User: How does this minibinder sit on its target, phosphinothricin N-acetyltransferase from Victivallis vadensis?

Target: MKQNEFHIRLATPNDGGSVAEIYNHYIANSTATFAEEPYPPEKMAEKIRRIREEHGVYLLVEAGDGAVAGFACADAFRNLGANRLAELSIYFAPPYTGRGWGEPLLKQLIAELRNDRFYAGLMAVITADNGPSLRFHRRFGFLDAGQWKNAACKHSRWCDVQVLQFPLFTPVP

Starting binder: MEEPIDFSGLVNYENPEDDLEFIETLLGNTLSVYEEAIEEGDDPDDVELYYENYQEAARLVEELREYIEEEEQ

Structure prediction before any mutation:
């Protein structure tokens, strides 16, 4: 059995349904995302197109059986013209979690952001009780960049939010 | 046990001075993660992994410095 076969590729708008299916699982069943409403496939397709046309990155992991196993993207952290921080989103469909595929996916995303030279930093915004996600990002070299107390309320539960930052390049004057 | 992170995929040697500055920053970050894990009494296996990640960043810094020196000869 070839349990660890996968490959990473750019997402296209045609992947909107597969990406939305993964993301909607976490909308419905977790506090890993702060979204509360299902994300329509066509809106996800539009988001993929916009991110690819701008300075963002959108990547997928395909498993050896052809399934879309996960995705990672970097989009503007703030919707302001002077903004030079990207926000990371990284999710795996439940059957494909725990396989170590997040590390190569994140490495490729960071490499592509560094090649673009637009975003100077990559932010991760994580509920403070999400130990596995915090461990994943911290061991990669993300540093704590502040904690927002009572910053989200989902499923009637108040959540603190941990902010992490990873430098992509040092700007020159 | 989990393997340390191989950071070499984050550099491409097209601008090795920029690559070096980036990996030197990552070296400082990985050291900070390790030191905080000690202070917080994290799982010893995790502490060891964080130190190994710091060592991998240190190894890559030395590779980049050596590459830069050889290109200048």

Advisor: All structures and binding outcomes here are computed predictions, not measurements. The binder's opening loop lays Ile5 against target Glu103, Arg139 and Phe140, and Leu10 against target Lys107 and Ile110. In its first helix, Asp18 and Asp19 pair with target Arg114, Phe22 and Leu26 meet target Phe166, and Asn29 hydrogen-bonds to the backbone of target Gly141. Its second helix runs along target Arg135 and Arg139.

User: What do the binder mutations Asp6Ser and Leu26Phe do?

Advisor: They are predicted to impair binding severely. Asp6 made a backbone hydrogen bond to target Lys107, and Leu26 rested on target Phe166. The mutant has no reliable placement, so crowding by the larger ring is only a guess.

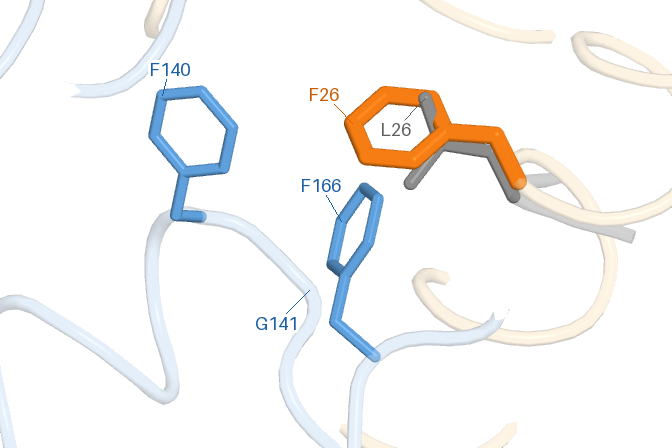
Leu26Phe near target Phe140, Gly141 and Phe166, with the old side chain gray, the new one orange and target residues blue. Dashes in these pictures mark polar contacts in a single prediction; some don't hold up in repeat predictions, and the text doesn't count them.

User: And Asn29Tyr with Tyr50Glu?

Advisor: This mutant comes out far behind the start in the prediction, with no dependable docking. It replaces both the amide that bonded to target Gly141 and the ring lying against target Arg139; either loss could matter.

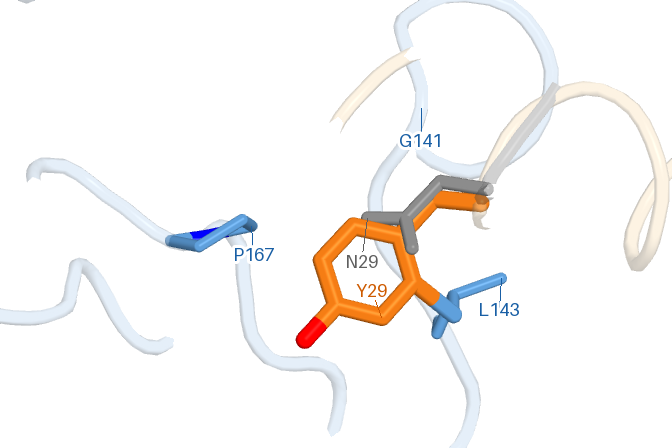
Asn29Tyr beside target Gly141, Leu143 and Pro167.

User: What about Val33Phe and Glu36Asp?

Advisor: The modelled interaction gets weaker. Phe33 reaches target Arg139 as well as Arg138, while the shorter Asp36 withdraws from target Asp144. Binder Tyr50 gains a hydrogen bond to target Arg135, but Asn53 loses its bond to target Arg139, perhaps because the bulky ring shifts the fit.

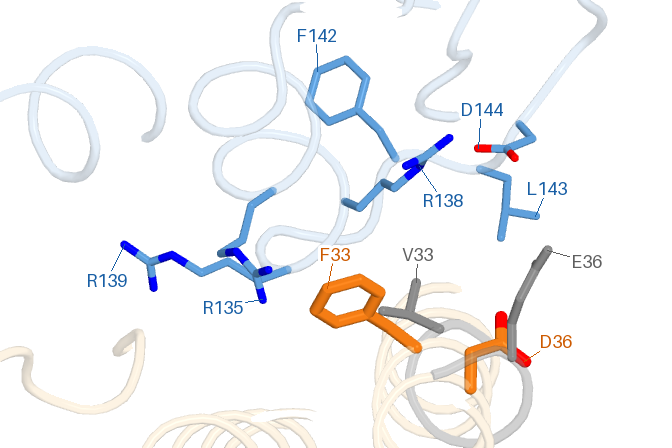
Val33Phe and Glu36Asp near target Arg138, Arg139 and Asp144.

User: Thr25Ala and Glu36Gln?

Advisor: The pair is predicted to improve binding and becomes the running best. Glu36 sat near the similarly negative target Asp144, whereas neutral Gln36 hydrogen-bonds to it. Ala25 still touches target Pro167, now joined by binder Phe22, though Glu21 loses its bond to target Thr170. Relieved repulsion plausibly helps, but neither mutation is tested alone.

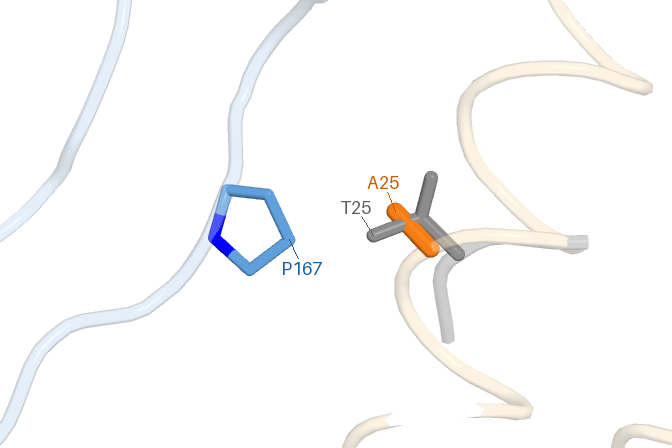
Thr25Ala against target Pro167.

User: On that design, how do Phe22Trp and Asn53Gln fare?

Advisor: Predicted binding is essentially unchanged, so neither is kept. Trp22 retains the ring's contacts and adds a hydrogen bond to the backbone of target Pro167. Gln53 loses the bond to target Arg139 and only grazes it. Gain and loss may cancel.

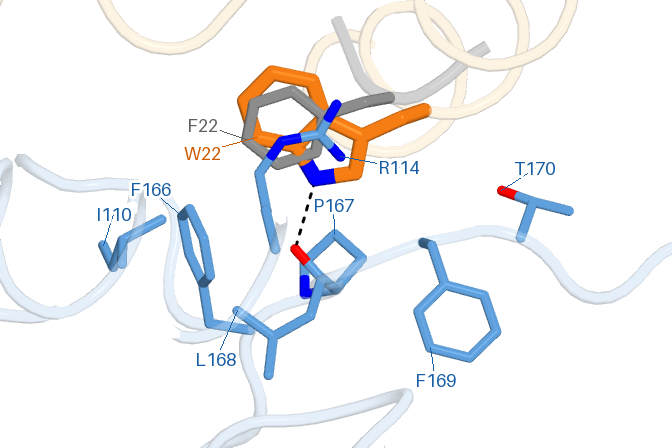
Phe22Trp among target Arg114, Phe166, Pro167 and Leu168.

User: Phe22Arg with Asn29Thr?

Advisor: This mutant underperforms badly in silico, and its position on the target is uncertain. Arginine would bring positive charge beside target Arg114, and threonine may be too short to reach target Gly141.

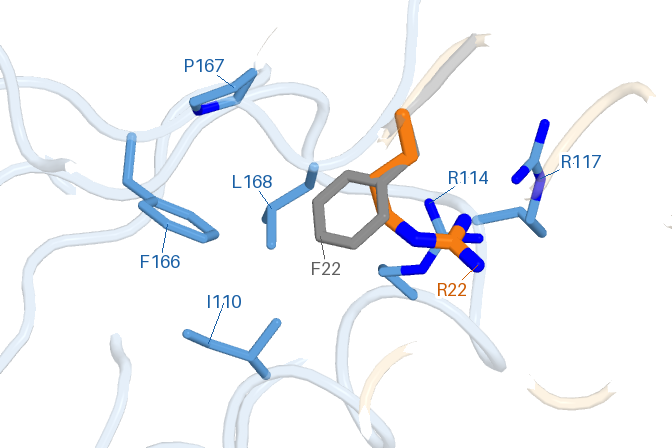
Phe22Arg laid onto the earlier design's pose, near target Arg114, Arg117 and Phe166.

User: What happens with Asn29Arg and Arg65Lys?

Advisor: The mutant is expected to be a weaker binder. Arg29 keeps the bond to target Gly141 and reaches target Pro167, but binder Phe22 and Ala25 lose that proline. The long side chain may displace them, outweighing hydrogen bonds gained elsewhere. Position 65 makes no lasting contact either way.

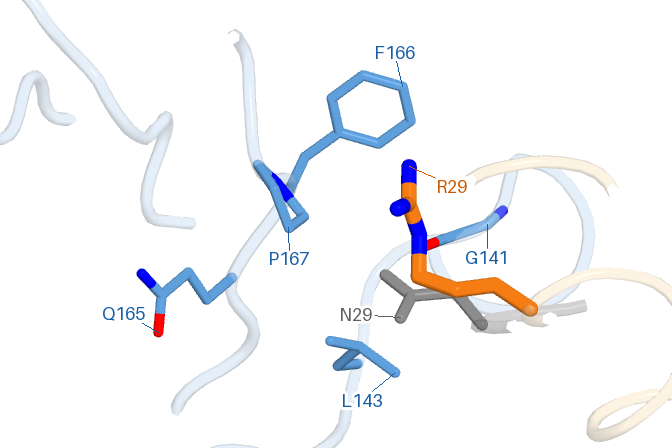
Asn29Arg near target Gly141, Leu143 and Pro167.

User: Leu10Tyr and Leu49Met?

Advisor: The modelled interaction gets much weaker. Tyr10 keeps target Lys107 and Ile110 and adds Phe140, while Met49, in the second helix, leans on target Arg139 as leucine did. These contacts do not explain the drop.

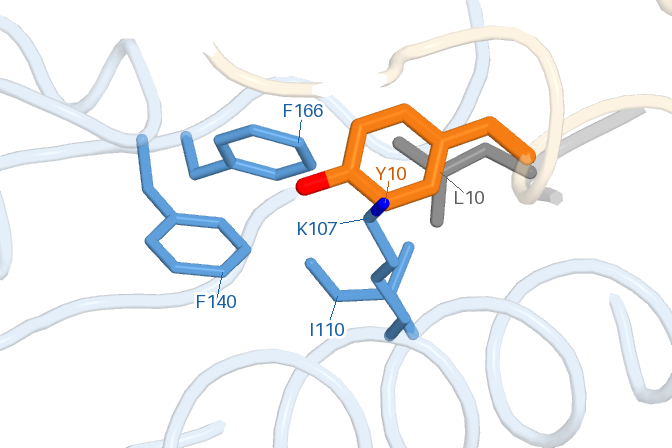
Leu10Tyr beside target Lys107, Ile110 and Phe140.

User: How about Ser32Gly and Glu40Arg?

Advisor: This mutant comes out ahead in the prediction and becomes the running best. Glu40 had no stable partner; Arg40 forms a salt bridge with target Asp144 and lies against target Arg138 despite their like charges. Binder Gln36 loses its side-chain bond to that aspartate, Leu10 and Asn29 gain hydrogen bonds, and position 32 still just brushes target Leu143. The bridge may help, though glycine could contribute too.

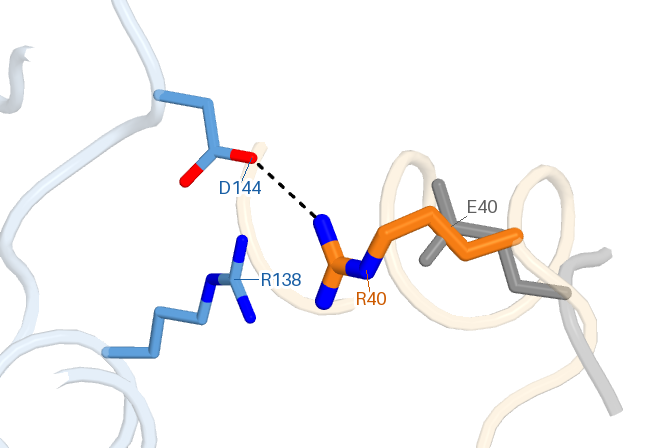
Glu40Arg with target Arg138 and Asp144.

User: Leu10Asp with Val33Ile?

Advisor: They are predicted to impair binding. Asp10 gains a salt bridge to target Lys107 but gives up leucine's packing there and on Ile110. Ile33 adds target Phe142, while binder Asp18 loses target Arg117 and Phe22 loses target Leu168. A charge pair may be a poor substitute for nonpolar contact here.

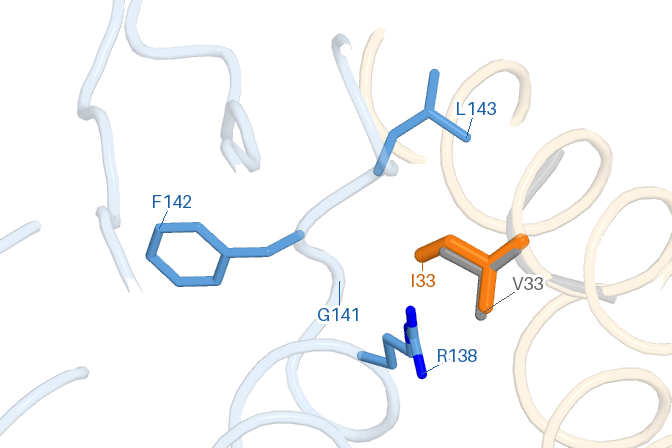
Val33Ile among target Arg138, Gly141, Phe142 and Leu143.

User: And Pro4Asp with Gln36Phe?

Advisor: This mutant underperforms in silico. Phe36 still meets target Leu143 and Asp144 but cannot make glutamine's hydrogen bond to the Asp144 backbone. Asp4 loses proline's faint contact with target Arg139 and may loosen the loop. Either could be responsible.

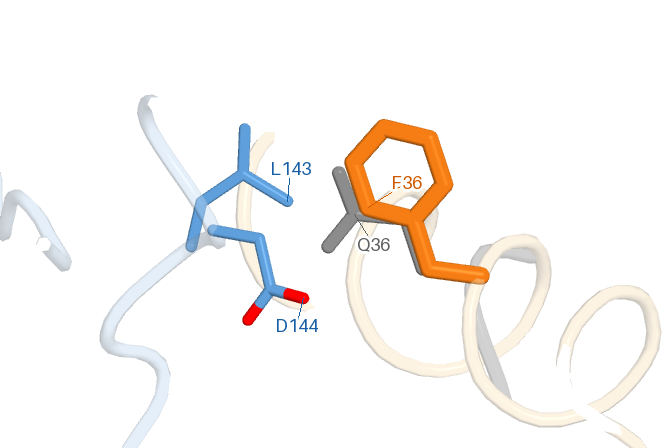
Gln36Phe beside target Leu143 and Asp144.

User: Leu10Val and Phe22Ile?

Advisor: The mutant is expected to be a far weaker binder, and no convincing complex emerges. Both replacements stay hydrophobic but are smaller and branch near the backbone, so they may fail to fill the spaces by target Ile110 and Phe166.

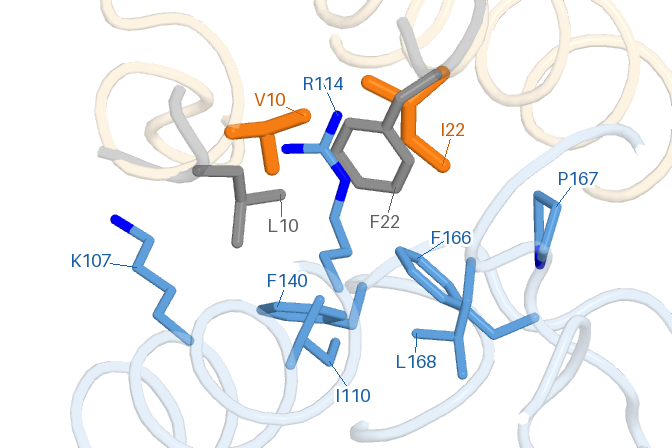
Phe22Ile and Leu10Val near target Lys107, Ile110, Arg114 and Phe166.

User: What do Phe7Tyr and Glu21Gly give?

Advisor: The mutant outperforms the running best in silico and replaces it. Loop residue Phe7 only skimmed target Phe140, whereas Tyr7, with its added hydroxyl, hydrogen-bonds to that residue's backbone. Gly21 trades glutamate's packing against target Thr170 for a hydrogen bond through its own backbone. Either new bond could account for the gain.

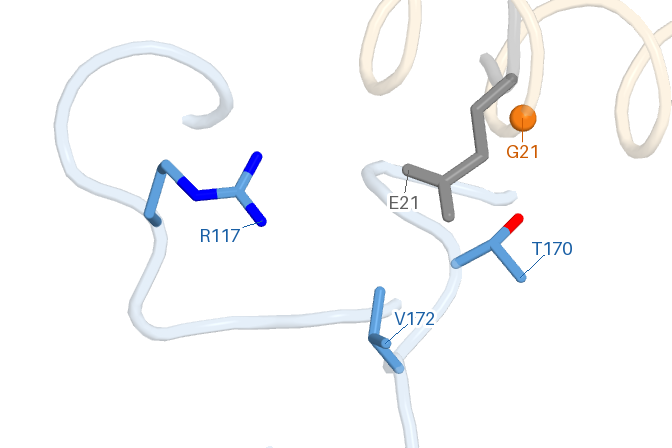
Glu21Gly near target Arg117, Thr170 and Val172.

User: Ile5Val with Phe22Tyr?

Advisor: This pair comes out behind in the prediction. Val5 keeps isoleucine's partners, but Tyr22 loses target Phe166. Its hydroxyl may suit that largely nonpolar patch poorly, although the smaller valine could also cost something.

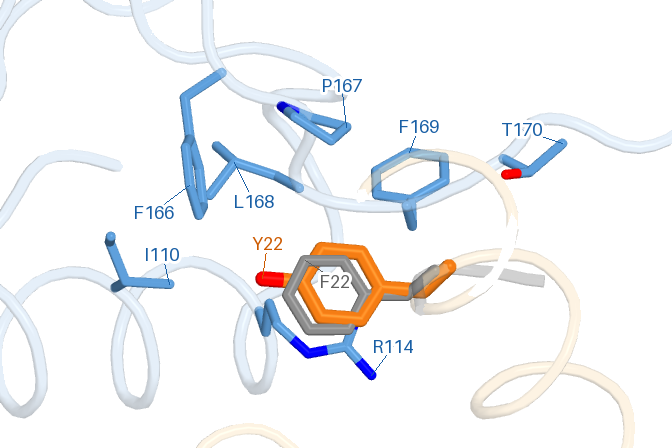
Phe22Tyr among target Arg114, Phe166, Pro167 and Leu168.

User: Val11Ile and Arg65Lys?

Advisor: The modelled interaction stays about the same, and the running best stands. Ile11 just reaches target Arg114, where valine had no lasting contact, and position 65 remains off the interface. Both seem peripheral.

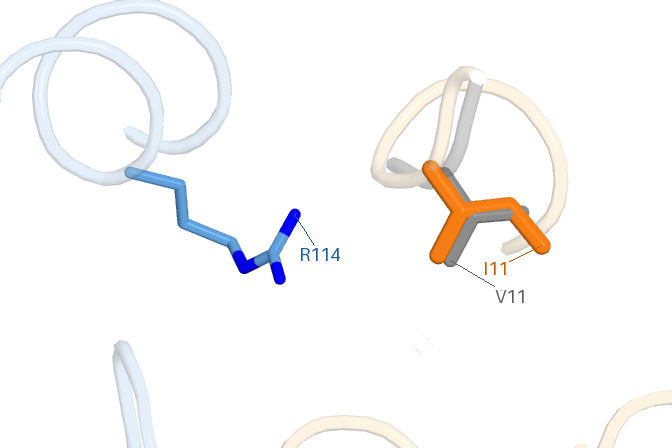
Val11Ile near target Arg114.

User: What about Gln36Arg and Arg40Asp?

Advisor: The mutant comes out roughly level in the prediction and is not kept. Both positions lose target Asp144, and Arg36 takes over the contact with target Arg138. This suggests that the salt bridge from position 40 is dispensable.

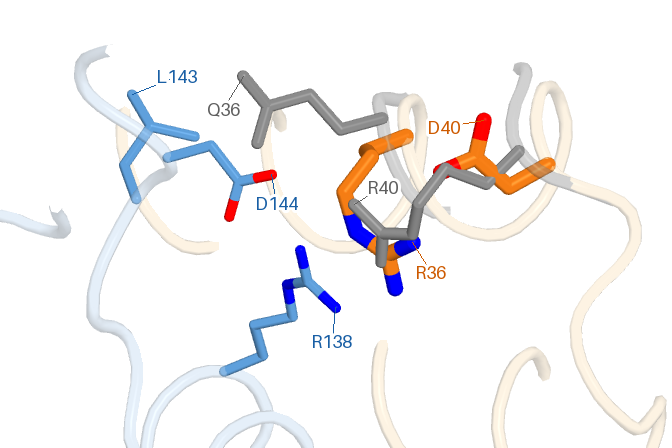
Gln36Arg and Arg40Asp near target Arg138, Leu143 and Asp144.

User: Which design is best overall?

Advisor: The one carrying Phe7Tyr, Glu21Gly, Thr25Ala, Ser32Gly, Glu36Gln and Glu40Arg. It comes out far ahead of the start in the prediction, with a confidently modelled interface.

Its sequence: MEEPIDYSGLVNYENPEDDLGFIEALLGNTLGVYEQAIERGDDPDDVELYYENYQEAARLVEELREYIEEEEQ

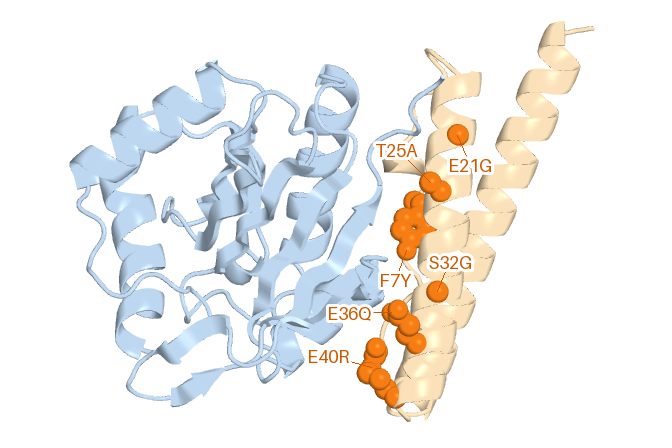
The whole final complex, with the target pale blue, the binder pale orange and side chains that differ from the start as orange spheres.

User: So what does this target want from a binder?

Advisor: The predictions favor a nonpolar center: binder Leu10 against target Lys107 and Ile110, Leu26 against target Phe166, and phenylalanine, or perhaps tryptophan, at 22 between target Arg114 and Phe166. Around it they favor hydrogen bonds to the target's backbone from Tyr7, Asn29 and Gln36, small residues at 21 and 25, and arginine at 40 or 36 beside target Arg138. Binder Glu2, Asp18, Asp19 and Asp46 pair with target arginines, though they are never varied.

Mutations come in pairs, so individual preferences remain inferences. With that caution, the predictions argue against tyrosine, aspartate or valine at 10, arginine, isoleucine or tyrosine at 22, extra bulk at 26 or 33, an acid at 36, and replacing Asn29.